User: What surface does this minibinder cover on its target, a histidine-containing phosphotransfer protein from legumes?

Target: MAEDKDALNKQLLDVIFCMKQEGMVDDHFIYVYSLRENTEDPFFLVALIPEFCSQAREVINQLTHALNNPLLVSCDTMKEYVYKVKGSALSLGASRMAQAFSHFQCAIDNASQEQCIIALNQAKHEFTSLEEKLHVIVQGYNVPEIQKANLCLLM

Starting binder: MSKEEREKELKRFIEELREAIKFYKNGNKKIAYELKFMMKLMKRAAKQSGNEELIKLIDEAKELLKK

Predicted complex (target, then binder):
Amino acid sequence: MAEDKDALNKQLLDVIFCMKQEGMVDDHFIYVYSLRENTEDPFFLVALIPEFCSQAREVINQLTHALNNPLLVSCDTMKEYVYKVKGSALSLGASRMAQAFSHFQCAIDNASQEQCIIALNQAKHEFTSLEEKLHVIVQGYNVPEIQKANLCLLM
Amino acid sequence: MSKEEREKELKRFIEELREAIKFYKNGNKKIAYELKFMMKLMKRAAKQSGNEELIKLIDEAKELLKK
């Protein structure tokens, strides 16, 4: 039981450090992950990750709609959507995704439909790649042995 | 993660929250959900560190969101 907890924790930490090694996340993500320690709610990150992914997906859908309907959605409204997802990504430490949305914002400022489409497709790619890794982390938290160990730490 | 590394990341949270509050005050009320999301992470950091500046900024953001 204790050995299984240690093996699962090592597996999750290995995933996280691989994400950092690839540049997908920065040290801020490692810091955010560490906040599960010494808290009344060690599962807070498991709850927040699906919330982040759901919101990012909605923003990407709204931006896709905006590019297909430029008379219906202003540049200022698109920039608000970008800030929304970029802010959440930065606060989580998802630096490569945040950078992709910064590039999209630049394309909006350049008033180039072609640049906007290319940049949004790259941002979608960065989100999808991140979501896959975040899903692995969420699944690791749902393993009963890790949940038991975390509950014991609270007791 | 070293004490210095944690302090760097805590400072980053402080700057991010300052910018989000500024953006919200400038009329971008549509980011209320994202500001709430950011604060969920930052509340944990504030409780763990006891950082007074972050606590003050979280309180300011809470008051803004009540409106």

Reply: A mostly helical face. The binder's first helix crosses target H28, Y31, L90 and S91, its loop reaches target Y83, and its second helix covers a hydrophobic patch around target L48 and F52, edged by acidic side chains. All structures and binding effects here are computed, not measured.

User: Take that binder as the baseline. What about E9K+E19I+F23M+Q48V? E9 touches target D27, H28 and Y31, F23 rests on target Y83, and the others make little contact.

Reply: Predicted affinity falls. K9 removes a like-charge pairing with target D27 but loses the hydrogen bond to target H28, which may be part of the cost.

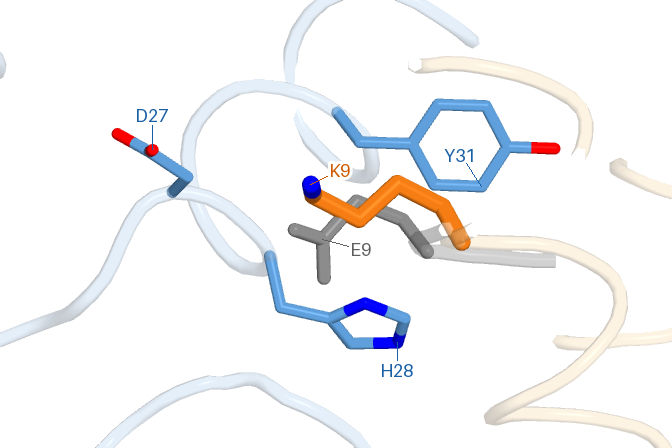
E9K by target D27, H28 and Y31, with the old side chain gray, the new orange and target residues blue. Throughout, dashed lines are the polar contacts of just the one model drawn; some don't hold up in repeat predictions, and the text doesn't count them.

User: And L10I+R12Q+Y33F+K40E? L10 grazes target Y31, R12 pairs with target D26, and Y33 and K40 both bond to target E51.

Reply: It is much less likely to bind, by the model, which finds no reliable placement. Putting E40 near target E51 could turn attraction into repulsion, though it is only one suspect.

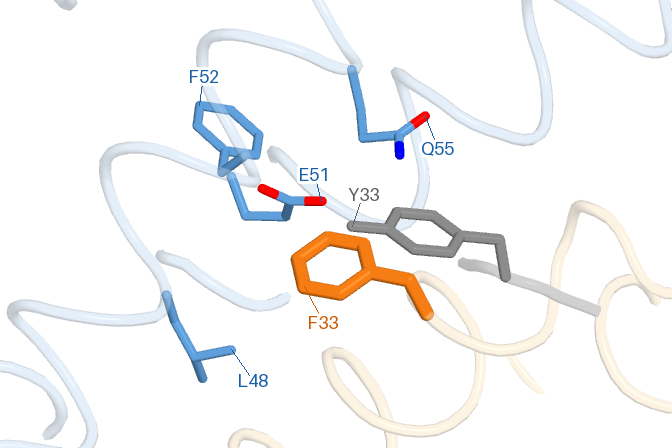
Y33F by target E51 and Q55.

User: What about Y33S alone? That second-helix tyrosine lies against target E51 and Q55.

Reply: It is predicted to strengthen binding and becomes the baseline. S33 hydrogen-bonds to target K84, while binder E34 reaches target G87 and binder L41 reaches target V32. The smaller side chain may let the helix settle closer.

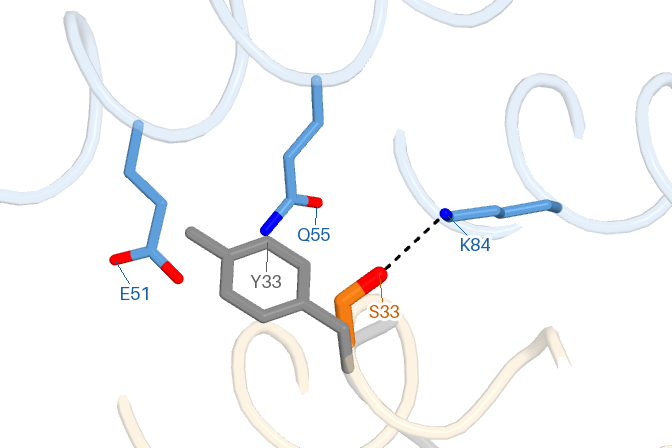
Y33S by target E51, Q55 and K84.

User: F13Q changes a first-helix ring nestled against target H28, Y31 and S91. What happens?

Reply: Predicted affinity drops sharply, and no dependable complex emerges. In this setting, glutamine apparently cannot replace the ring's packing.

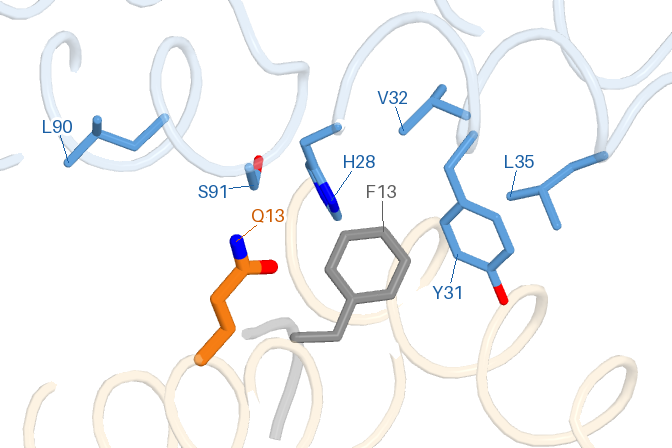
F13Q by target H28, Y31 and S91.

User: Next is R12H+K30N+K40M+Q48M. R12 and K40 form salt bridges with target D26 and E51, K30 meets target E80, and Q48 skims target L35.

Reply: This mutant comes out behind in the prediction. Both methionines find packing, but both salt bridges vanish, as does binder R44's with target D41. Lost charge pairing is a plausible cause.

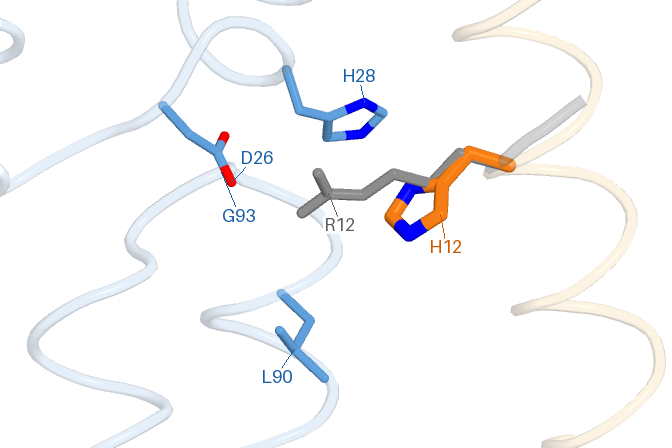
R12H by target D26, H28 and L90.

User: How about F13L+F23E, at the rings touching target Y31 and Y83, respectively?

Reply: It is predicted to bind far worse. L13 no longer reaches target S91, and E23 hardly meets target Y83. Either loss of aromatic packing could be responsible.

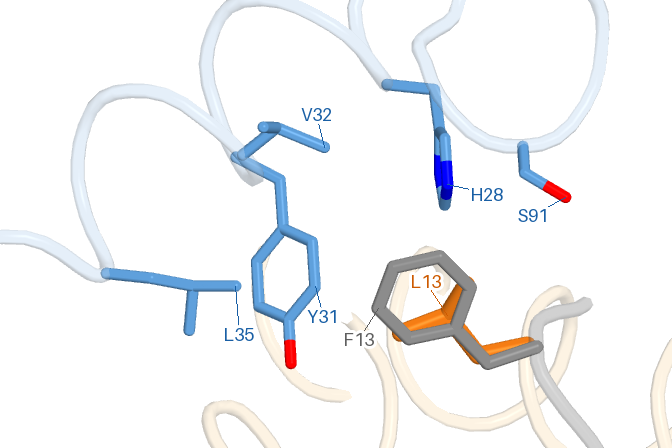
F13L by target H28, Y31 and S91.

User: What does E16K do? E16 now only brushes target H28, L90 and S91.

Reply: Predicted affinity is essentially unchanged, so the baseline stays. K16 touches target G87, but the sign of the charge seems to matter little here.

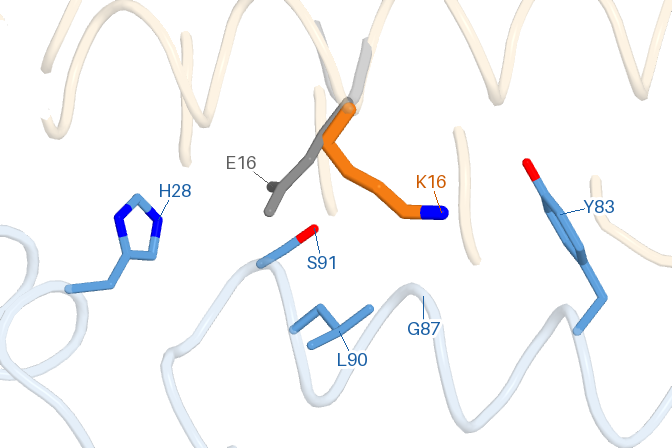
E16K by target G87, L90 and S91.

User: And E16L+K30R, changing that same position and the loop lysine against target E80?

Reply: The pair comes out ahead in the prediction and is carried forward. L16 packs against target L90 and S91, while R30 adds a salt bridge to target E80 and contact with target Y81. Hydrophobic cover and charge pairing may both help, but neither mutation is seen alone.

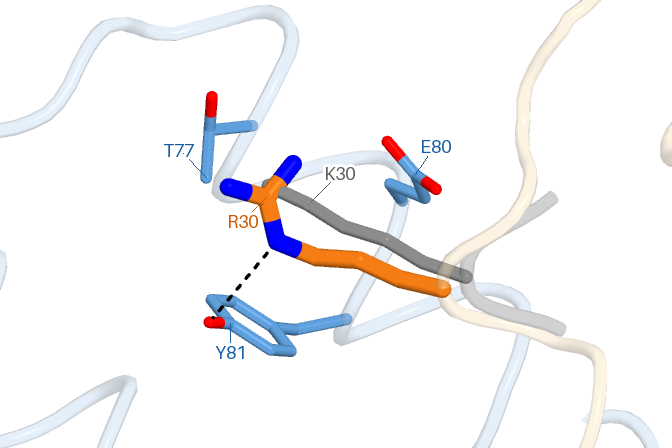
K30R by target E80 and Y81.

User: Consider R12E+E19Y+N28Y+I31A. R12 pairs with target D26, E19 has a backbone hydrogen bond with target Y83, N28 touches target E80, and I31 lies on target Y83 and K84.

Reply: The model makes binding much less likely and cannot place this mutant with confidence. E12 may repel target D26, and A31 probably leaves a gap.

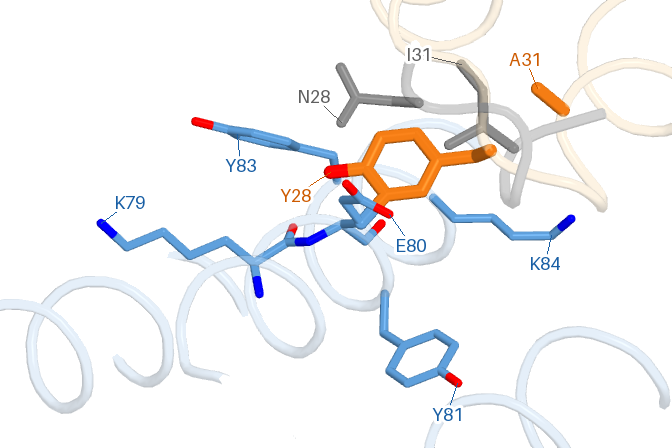
N28Y and I31A by target E80, Y83 and K84.

User: What of M1W+R6E+L16W+F23Y? M1 and R6 touch target Y31, L16 covers target L90, and F23 touches target E80 and Y83.

Reply: It is predicted to weaken binding greatly. W1 and E6 gain hydrogen bonds, but Y23 loses target E80 and binder F13 and L41 leave target V32. The added bulk may unseat the helices.

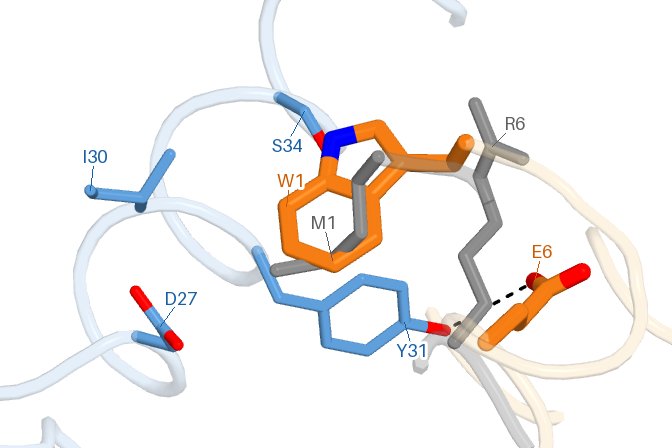
M1W and R6E by target I30, Y31 and S34.

User: Then F13Y+I31V+F37S+M38A? F13 and I31 sit on target Y31 and Y83, respectively, F37 spans target L48, E51, F52 and S88, and M38 grazes target S91.

Reply: Predicted affinity falls steeply, with no trustworthy pose. Removing the F37 ring from its hydrophobic patch is a likely contributor, though not isolated.

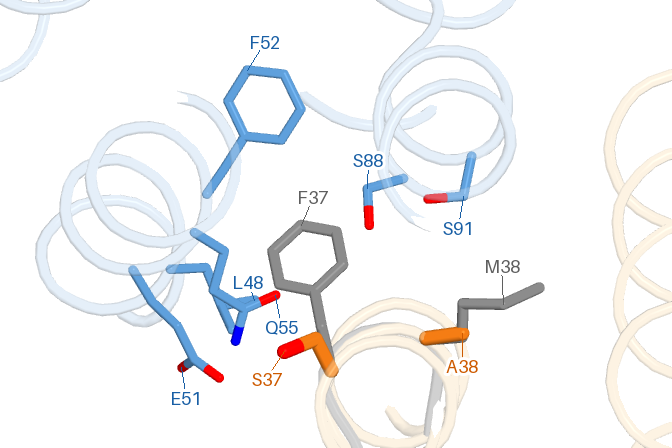
F37S and M38A, overlaid on the baseline's pose, by target L48, F52 and S91.

User: L10W enlarges a residue that scarcely reaches target Y31. How does it fare?

Reply: It is predicted to bind worse. W10 packs against and hydrogen-bonds to target Y31, while binder F13 loses target V32. The contacts don't clearly explain the decline.

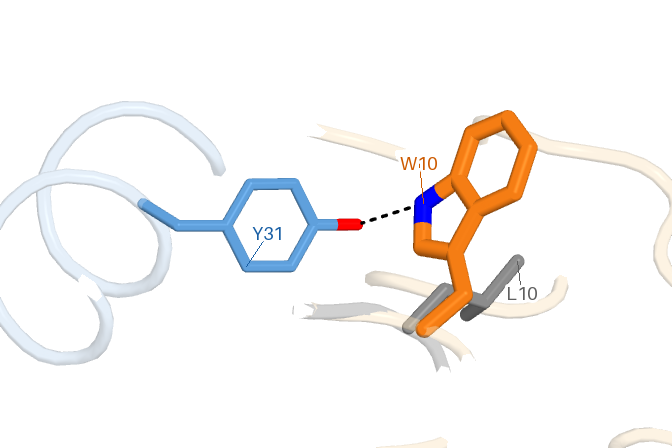
L10W by target Y31.

User: And N28Y by itself, on the loop beside target E80?

Reply: It comes out about level in the prediction and is not kept. Y28 still touches target E80, which suggests the earlier mutant containing it suffered from its other changes.

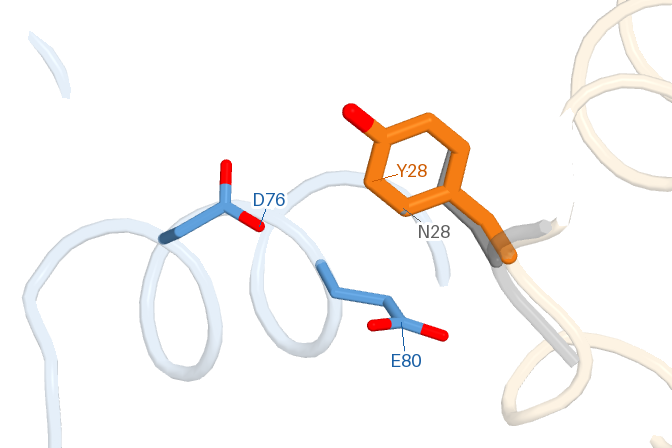
N28Y by target D76 and E80.

User: What about E9H+R12Y+F13Q+E34T? The first three surround target H28, with R12 also pairing with target D26, and E34 rests on target K84 and G87.

Reply: This mutant is predicted to bind better and becomes the baseline. H9 hydrogen-bonds to target H28, Y12 packs against it, and Q13 hydrogen-bonds to target Y31. T34 bonds to the backbone of target K84, and binder M38 settles onto target G87 and S91.

F13Q alone was very costly, so its effect seems to depend on its companions. The new neighboring rings may supply the missing packing, but no single mutation can take the credit.

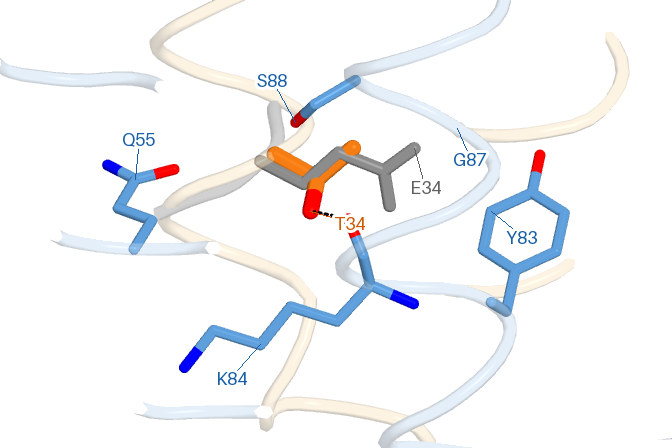
E34T by target K84 and G87.

User: How does A20T do? That first-helix alanine touches target Y83 and hydrogen-bonds to it through the backbone.

Reply: It comes out far behind in the prediction. T20 has no lasting target contact, and binder Q13 loses target Y31. A branched side chain probably cannot fit so close to the tyrosine.

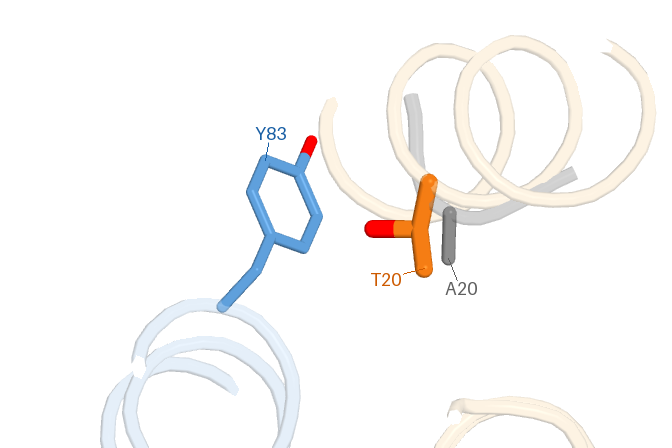
A20T by target Y83.

User: And F23L+L41W? F23 touches target E80 and Y83, and L41 sits among target V32, L48 and L92.

Reply: It is predicted to weaken binding severely. W41 reaches target F44 and S91, but L23 loses steady contact and binder A20 leaves target Y83. The lost ring, a tryptophan wedging the proteins apart, or both could explain it.

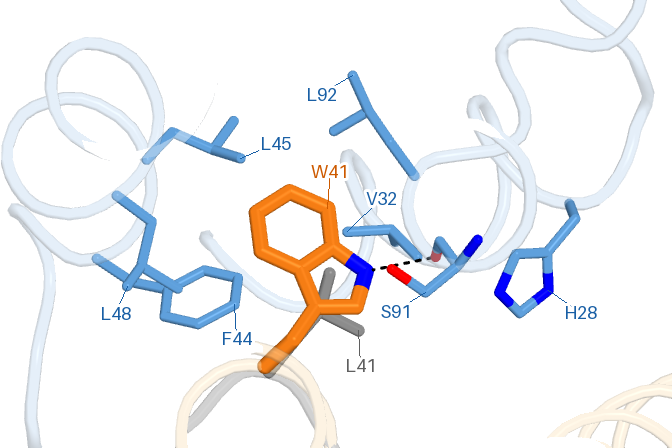
L41W by target V32, F44, L48 and L92.

User: Which design is best overall?

Reply: The one carrying E9H+R12Y+F13Q+E16L+K30R+Y33S+E34T, which is predicted to bind far better than the start, with a confidently modelled interface.

Final binder: MSKEEREKHLKYQIELLREAIKFYKNGNKRIASTLKFMMKLMKRAAKQSGNEELIKLIDEAKELLKK

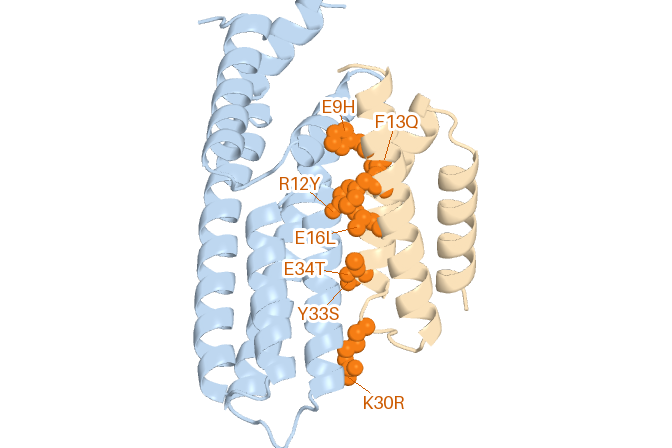
The final complex, target pale blue and binder pale orange, with side chains that differ from the start as orange spheres.

User: So what does this target want from a binder?

Reply: The predictions favor hydrophobic side chains in the middle: binder F37 and L41 over target L48 and its neighbors, and binder L16 on target L90. Around target Y83, they favor a tiny A20 flanked by F23 and I31. Binder R30, K40 and R44 offer positive charge to target E80, E51 and D41.

Small polar residues suit binder positions 33 and 34. Target H28 and Y31 take either binder F13 or the H9, Y12 and Q13 set, which arrived with T34. Many of these preferences rest on grouped mutations, so they remain tentative.

The predictions argue against F13Q on its own, threonine at binder position 20 and tryptophan at 10. Less certainly, they discourage replacing binder F23 or F37 and placing acids opposite the target's acids.